The target is a ChrR-like cupin domain-containing protein from Alphaproteobacteria bacterium MarineAlpha10_Bin2, possibly just one domain of it: MGKNLSSFRSVVNVASAAFGASPPHGMASKTAAPGASGRAYCNISYDPQSGHGCYLLRMAPGASSAPHEHVGYEEFLMLDGELTDSDRTVYRRGDFVSLKPGSKHVSHTVSGCTLAVFIRGGFRSLKEDEALHE

The starting design is a 78-residue minibinder: GKKLTPKQEAAVKKMFVEFVKNNKSVSTPEDKRDYFRLMLEAAAEHPGGLSSDPETQRSFLLFVAYSALFRLLERRKQ

The predicted pose of the binder on its target:
């Protein structure tokens, strides 16, 4: 089967992307009143079976990430706004962040942000001896 | 960041109590005292995160609780 380039390609423009509440990785927030989690996603290529791919993430003002551990690399490019990590590091527009396997973190945005997220190797929930859940 | 108001401090205290009940890593009186201090510090770094909206406030307080936990656990590894 001869395939042209278009059969291999998806294009998403951040300014016009359709964001939805469903996380591509399947880790839904249990505090899920609409807008209360403050996270919206646009999947590009992330596949939860492989644990690889990318998606866009938009965080509303005051939103936080869920705590988790990365089995592989998590990388992200800050497209807009700011994001504060659990160690006080602040990421701003233009920062490209690479987190090595085994990182554990939680993040928060005061003013909101948009980022492109690139995952290799998937996620796992924090172990019960390190995690607080309700 | 700005100094927390008494109301904001009470919100941090409430989350502290909830987290300590559910987290085995914070068990000794010294660890509890250190953990609460770390939570107050983390909240004060971003006082605007303590919104009057309950769900936004809870989201921020979970960030505070986990940030303080990771900071506490990093001290133990040293």
């Amino acid at each position: 089967m001869g395939k042209n380039l278009s059969s291999f390609r998806s294009v998403v423009n951040v300014a016009s992307a359709a964001f939805g509440a469903s996380p591509p990785h399947g880790m839904a927030s249990k505090t899920a009143a609409p807008g209360a989690s403050g996270r919206a996603y646009c999947n590009i290529s992330y596949d939860p079976q492989s644990g690889h791919g990318c998606y866009l993430l938009r965080m509303a003002p005051g939103a936080s990430s869920a705590p988790h551990e990365h089995v592989g690399y998590e990388e992200f490019l800050m497209l807009d706004g700011e994001l504060t990590d659990s160690d006080r590091t602040v990421y701003r527009r233009g920062d490209f962040v690479s987190l090595k396997p085994g990182s554990k973190h939680v993040s928060h945005t005061v003013s909101g942000c948009t980022l492109a997220v690139f995952i290799r190797g998937g996620f796992r929930s924090l172990k019960e001896d390190e995690a607080l859940h309700e | 960041g700005k100094k927390l108001t008494p109301k904001q401090e009470a919100a941090v205290k409430k989350m502290f109590v909830e987290f300590v009940k559910n987290n085995k890593s914070v068990s000794t009186p010294e660890d509890k005292r250190d953990y609460f201090r770390l939570m107050l510090e983390a909240a004060a770094e971003h006082p605007g995160g303590l919104s009057s909206d309950p769900e936004t406030q809870r989201s921020f307080l979970l960030f505070v609780a986990y940030s303080a936990l990771f900071r506490l656990l990093e001290r133990r590894k040293q």

The site on the target is mostly loop, including the stretches around A36, S64 and H108. A strand contributes T84, D85 and R88, and a helical segment near the C-terminus contributes E128, A131 and L132. The binder meets this surface mainly with its third helix, with further contacts from its first two helices and its loops.

All structures and binding outcomes here are computational estimates, and none has been measured. Each trial makes one or more swaps in the binder and is compared with the incumbent, the best design up to that point.

Trial 1, Y66V, is predicted to diminish binding sharply. In helix 3, the binder's Y66 lies against target P67 and V106 and hydrogen-bonds to the backbone of target L132. Valine has neither the reach nor the hydroxyl, which probably explains why the variant cannot be placed reliably on the target.

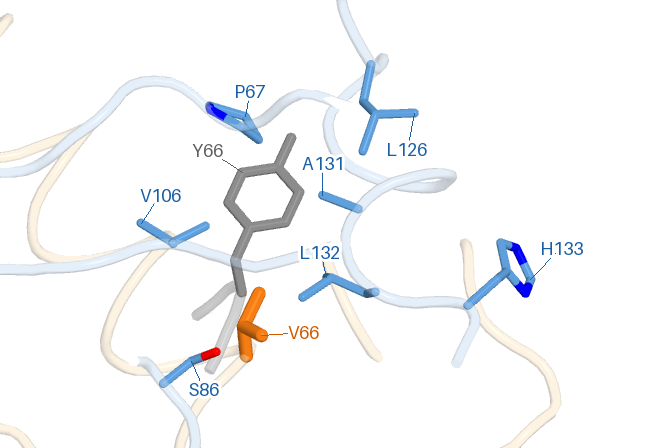
Y66V near target P67, V106 and L132, with the old side chain in gray, the new one in orange and target residues in blue. Each close-up shows one of several predicted models, with close polar atoms joined by dashes; the text follows the consensus of the predictions, so the two can differ.

Trial 2, L69V/R71E, comes out far behind in the prediction. The binder's L69 only grazes target E130, while its R71 hydrogen-bonds to the backbone of target S86 and rests on target R88 despite their like charges. Glutamate might seem a better partner for R88, but it cannot donate that hydrogen bond. The complex is too uncertain to show which swap matters.

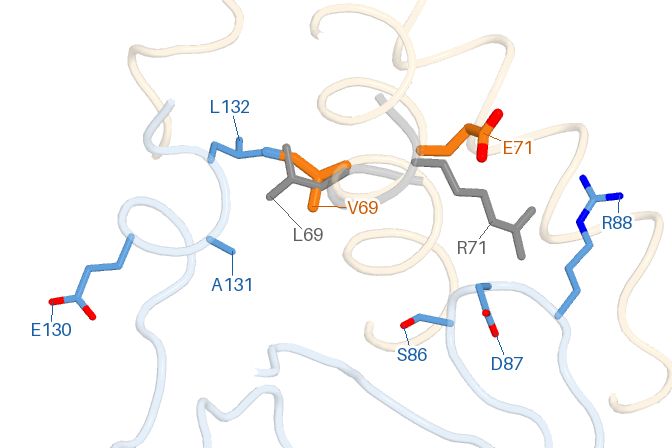
R71E and L69V with target S86, D87, R88 and E130.

In trial 3, S59P/F60Q is predicted to be severely damaging, and no dependable binding position emerges. The binder's S59 uses both backbone and side chain to hydrogen-bond with target S64, and its F60 leans on target H108. Proline tends to distort a helix and glutamine gives up the aromatic surface, so either could be responsible.

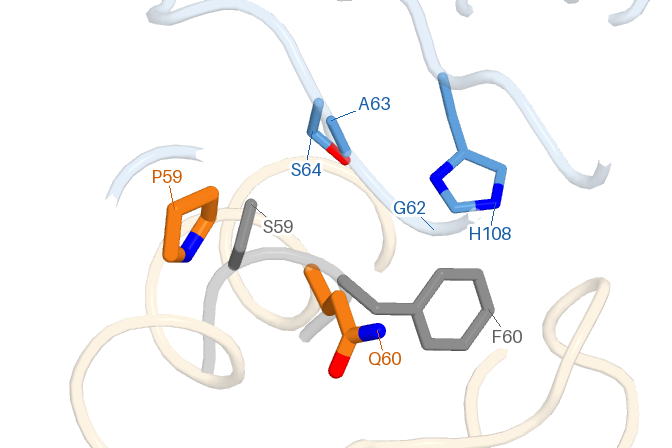
S59P and F60Q beside target G62, A63, S64 and H108.

Trial 4 makes S59I alone, and the variant is expected to be a much weaker binder. Isoleucine removes the hydroxyl and puts a branched side chain where helix 3 runs close to target S64. Crowding is a reasonable inference, although the new arrangement is unresolved.

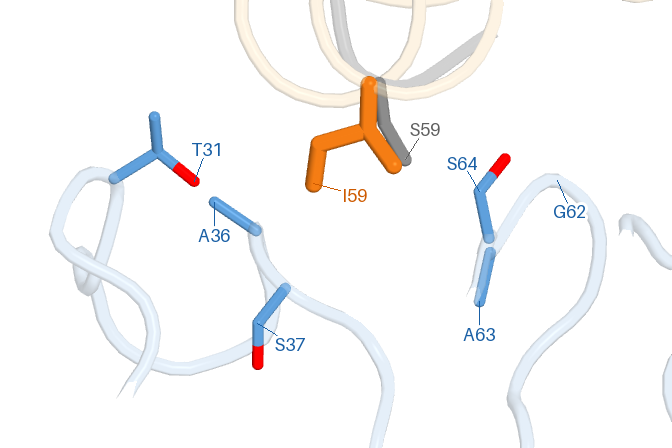
S59I laid onto the earlier design's pose, near target G62, A63 and S64.

Trial 5, E55S/S59A, is predicted to impair binding. The binder's E55 lies against target A36, and serine may be too short to do so. Alanine at binder position 59 adds no bulk but loses the hydroxyl that bonds to target S64. With no trustworthy model of the complex, these effects cannot be separated.

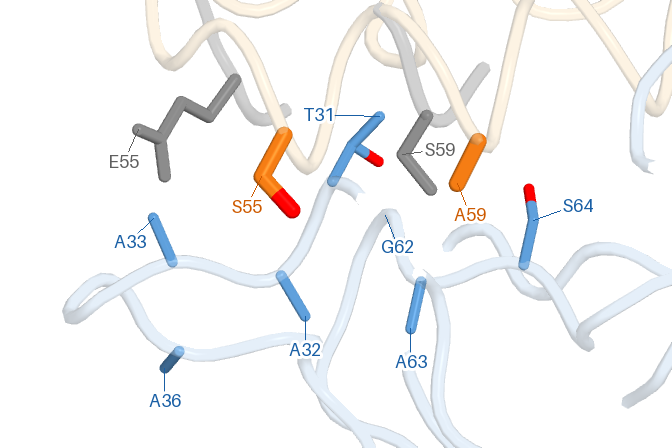
S59A and E55S near target A32, A36 and S64.

F70A, in trial 6, comes out behind in the prediction. The binder's F70 covers target K104, H105, V106 and L126. A methyl group probably leaves much of that patch bare, and the variant's placement becomes uncertain.

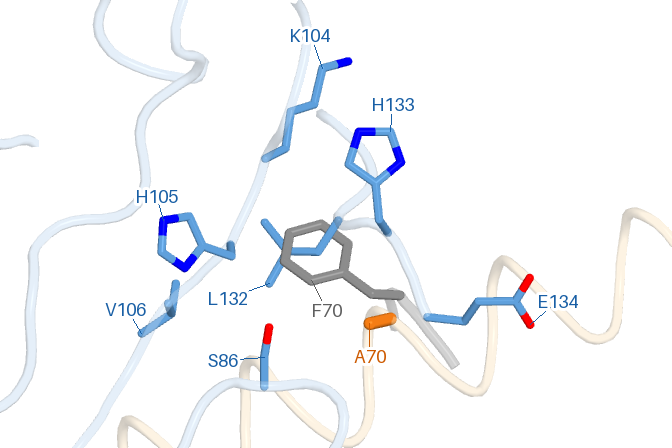
F70A with target S86, K104, H105 and V106.

Trial 7, R58E/F63V, is predicted to impair binding greatly and yields no reliable complex. The binder's R58 merely brushes target T31 and E134, whereas its F63 spreads across target V106, S107 and H108. Losing the ring is the more obvious suspect, but reversing a charge near a target glutamate could also contribute.

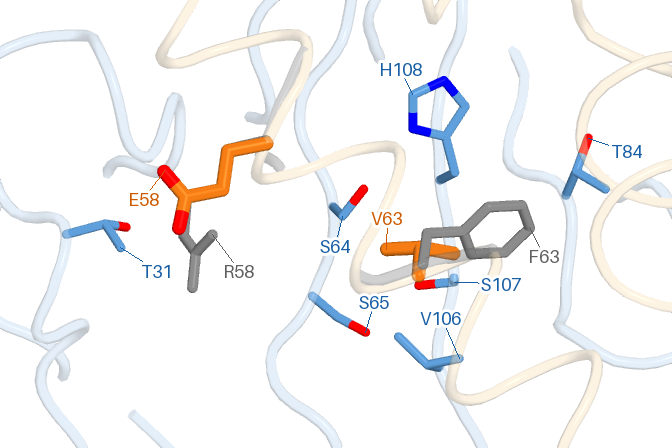
F63V and R58E laid onto the earlier design's pose, with target T31, V106, S107 and H108.

With F63W/L69I, trial 8 is expected to give a weaker binder, again with no well-defined position. Tryptophan keeps an aromatic face but may be too large for the space over target V106 to H108. The accompanying swap changes a residue that hardly reaches target E130, though it could affect the helix itself.

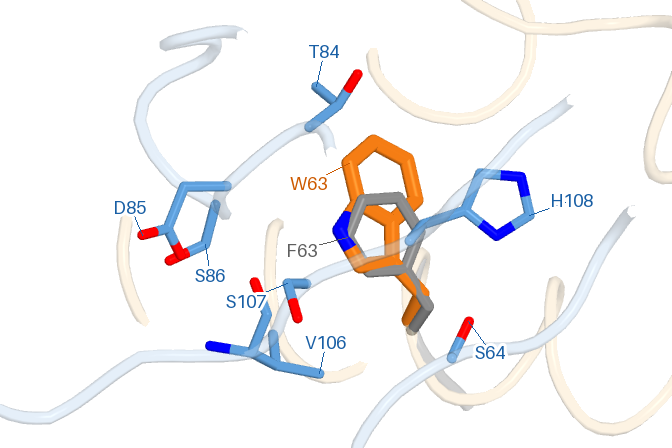
F63W near target T84, V106, S107 and H108.

Trial 9, T56R, is predicted to improve binding. At the start of helix 3, threonine simply rests on target G62. Arginine keeps that contact and also hydrogen-bonds to the backbone of target A36 and P61. Exposed loop carbonyls suit a long hydrogen-bond donor, which probably explains the gain. The binder's S59 loses its bond to the side chain of target S64, so that bond appears dispensable. T56R is carried forward.

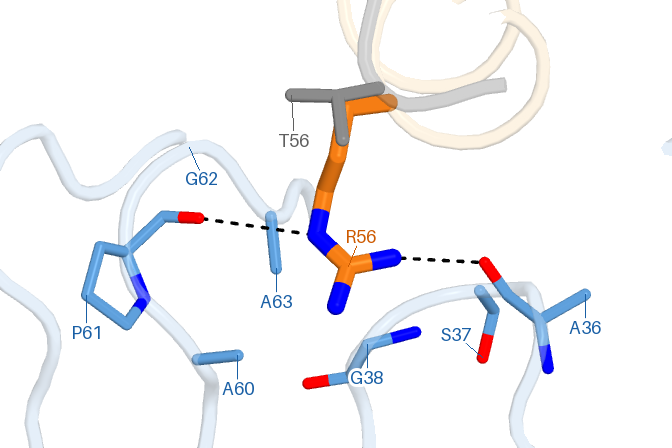
T56R among target A36, S37, P61 and G62.

Trial 10, F63L/L69S, is predicted to be very damaging. Leucine is hydrophobic but lacks the flat face that the binder's F63 presents to target V106, S107 and H108. The binder's L69, which now rests on target E130, is shortened as well. Either change could underlie the failure to find a convincing complex.

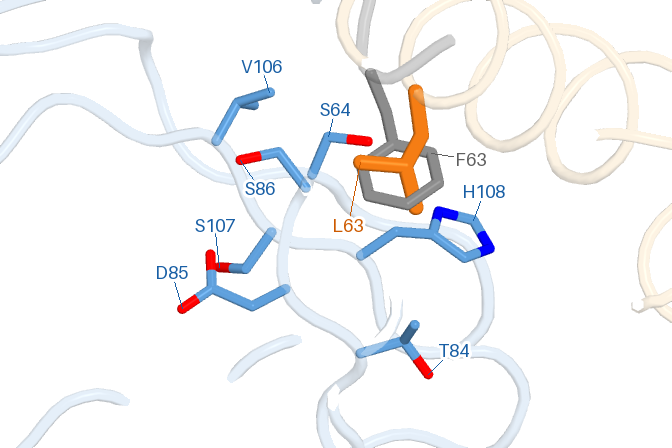
F63L beside target S86, V106, S107 and H108.

In trial 11, P47I is predicted to diminish binding. Neither residue makes lasting contact with the target from this loop, yet the binder shifts. Its N22 and K24 gain contacts with target L132 and E134 respectively, while its E45 stops packing on target R88 and its Y66 leaves target P67 and L126. Proline may help to shape the loop, so the effect is probably indirect.

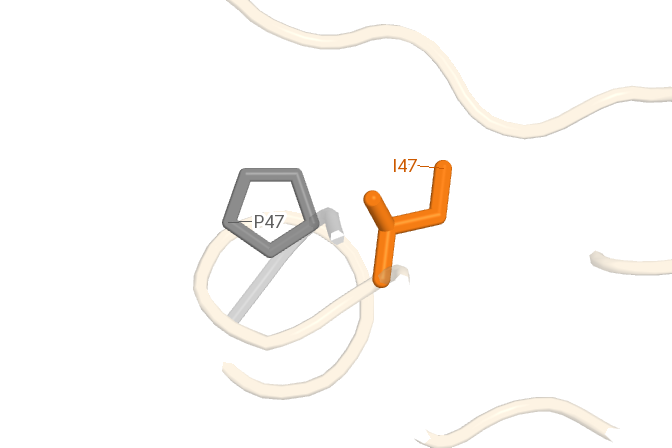
P47I, with no target residue close enough to be drawn.

Trial 12, E41Y/E55L, comes out behind in the prediction. In helix 2, the binder's E41 by now scarcely reaches target R88, and tyrosine both stacks against it and hydrogen-bonds to it. However, L55 gives up the contact with target A36, and the binder's R71 loses its hold on target S86 and R88. These losses seem to outweigh the gains, which include new bonds from binder S59 to target G62 and S64.

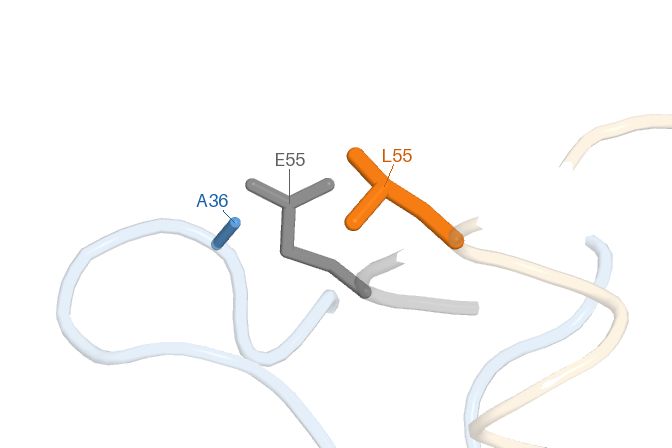
E55L beside target A36.

Trial 13, H46Y/G49S, is predicted to boost binding. Both swaps lie in the loop before helix 3. Where histidine touched target T84, tyrosine lies against target H108 and V110, and serine turns a glancing contact with target H108 into a hydrogen bond. The binder shifts, bringing its E55 and R56 onto target S37 and pairing E55 with target R39.

The packing lost by binder E45 and Y66 in trial 11 is lost here too, so that loss alone does not decide the outcome. Fuller engagement of target H108 is a plausible reason for the gain, and both swaps join the incumbent.

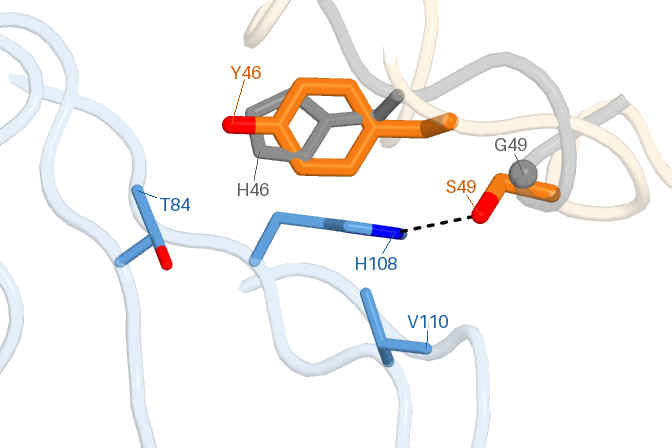
H46Y and G49S with target T84, H108 and V110.

Trial 14, F63L/E74S, is expected to give a far weaker binder, with no reliable placement. The binder's F63 now spans target T84 and S86 as well as V106 to H108, while its E74 has no persistent partner on the target. Leucine has thus fared badly alongside different companion swaps, which points toward the missing ring without proving it responsible.

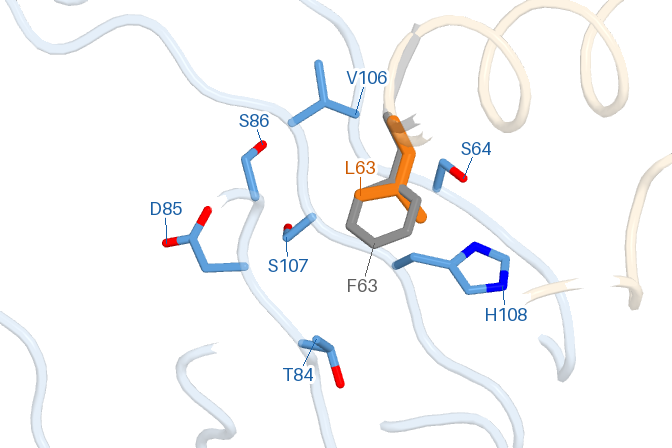
F63L laid onto the earlier design's pose, near target T84, S86, V106 and H108.

In trial 15, S59G/L73K is predicted to be advantageous. The binder's S59 has by this stage only faint contacts around target S64, and glycine restores a backbone hydrogen bond to that residue. Having no side chain may allow a closer approach, consistent with the poor showing of isoleucine. K73 just reaches target L132, where leucine had no stable contact. Binder Y66 regains target P67, although the salt bridge from binder E55 to target R39 disappears. The swaps are carried forward together and share the credit.

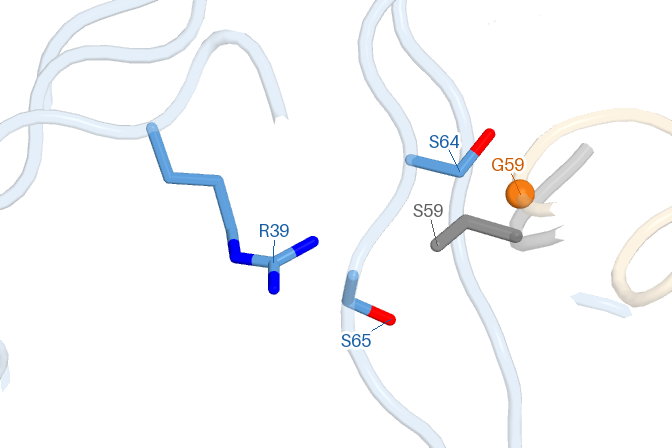
S59G beside target R39, S64 and S65.

Trial 16, N22K/L62K, is predicted to impair binding. The binder's N22 lies against target D129, and its L62 against target P67 and E128. Both new lysines form salt bridges with target E128, but binder G59 loses its backbone bond to target S64. Exposed charge pairs often add little because water competes for them, and here they may not repay the lost bond.

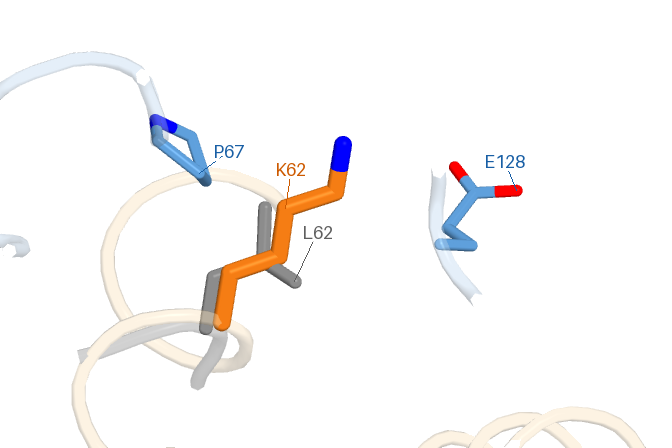
L62K with target P67 and E128.

Trial 17, E45R/F63M, falls far behind in the prediction. The binder's E45 forms a salt bridge with target R88, and arginine replaces it with a contact between like charges. Methionine still touches target V106 and H108 but loses target T84 and S107. Repulsion and thinner packing could both contribute.

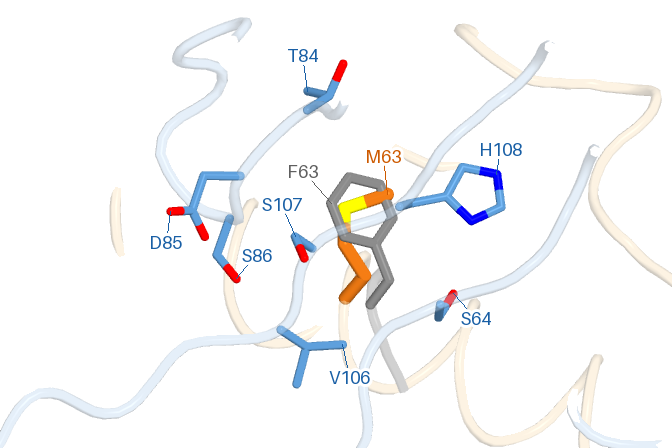
F63M near target T84, V106, S107 and H108.

Trial 18, R37K/F70Q, is predicted to be tolerated, with about the same binding, and the incumbent stays. Binder position 37 has no regular target contact with either side chain. The binder's F70 now rests on target S86 and D87, a polar surface, and glutamine keeps the D87 contact. Helix 1 also gains contacts with target L132 and H133. Compared with F70A, this suggests that a longer polar residue can serve here, at least in the shifted arrangement.

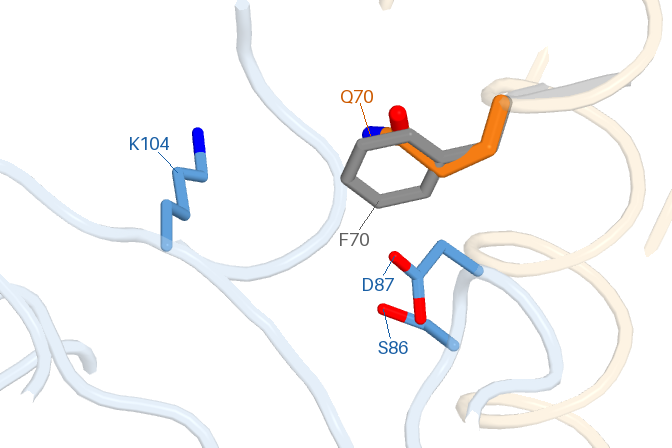
F70Q with target S86, D87 and K104.

Trial 19, F16A/D53N, comes out ahead in the prediction. Binder position 16, in helix 1, makes no sustained target contact before or after, and loop position 53 only skims target A36 in both forms. Elsewhere, binder F19 and N22 settle onto target L132, and N22 also reaches target H133, while binder Y66 leaves target P67 and H105. Helix 1 may repack, but the swapped residues' own contacts do not explain the gain. Both swaps are kept.

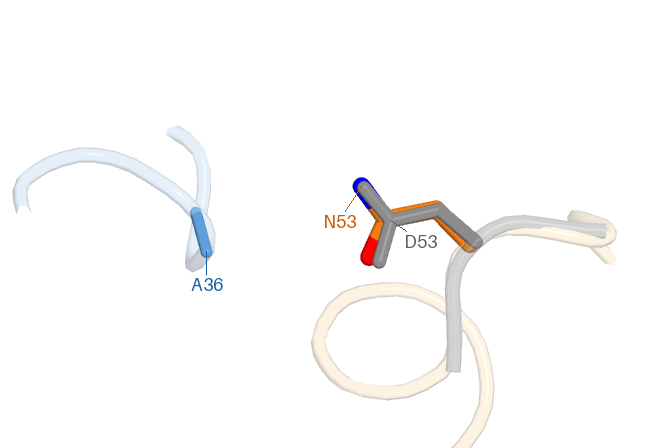
D53N beside target A36.

The best design overall carries F16A/H46Y/G49S/D53N/T56R/S59G/L73K. It is expected to be a much stronger binder than the starting design, and its interface is modelled with confidence.

Its sequence is: GKKLTPKQEAAVKKMAVEFVKNNKSVSTPEDKRDYFRLMLEAAAEYPGSLSSNPERQRGFLLFVAYSALFRLKERRKQ

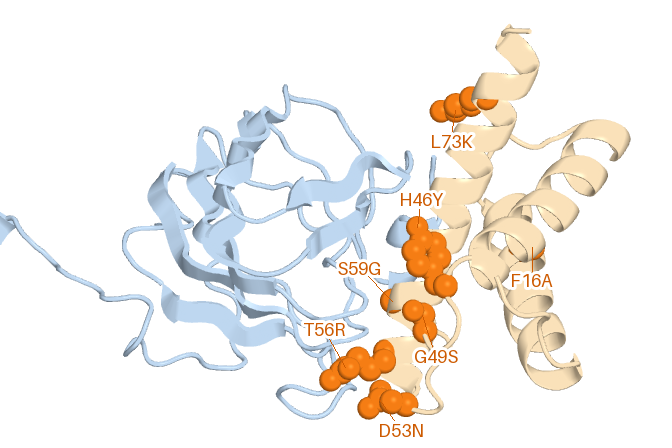
The whole final complex, with the target in pale blue, the binder in pale orange and side chains that differ from the start as orange spheres.

For this target, the predictions favor an aromatic core on the binder's third helix. Phenylalanine at 63 covers target T84, S86 and V106 to H108, and every variant replacing it falls behind, though always with another swap present. Tyrosine at 66 packs on target K104 and V106 while bonding to the backbone of target A131 and H133. Binder position 70 appears more flexible, accepting glutamine in a later design, although alanine is disfavored in the starting one.

Around that core, the predictions favor arginine at binder position 56 to reach the backbone of target A36, S37 and P61. They also favor glycine at 59 against target S64, tested together with K73, and the pair Y46 and S49 around target H108. Binder M15, F19 and N22 pack against target L132, and E55, P47 and R71 are best retained on the present evidence.

The changes to avoid, by the same predictions, are a bulky residue at binder position 59, a small aliphatic one at 66, and the loss of phenylalanine at 63. Adding charges simply to pair with target R88 or E128 brings no predicted gain in the combinations tried, while close packing and hydrogen bonds to the target's loops recur in the favored designs.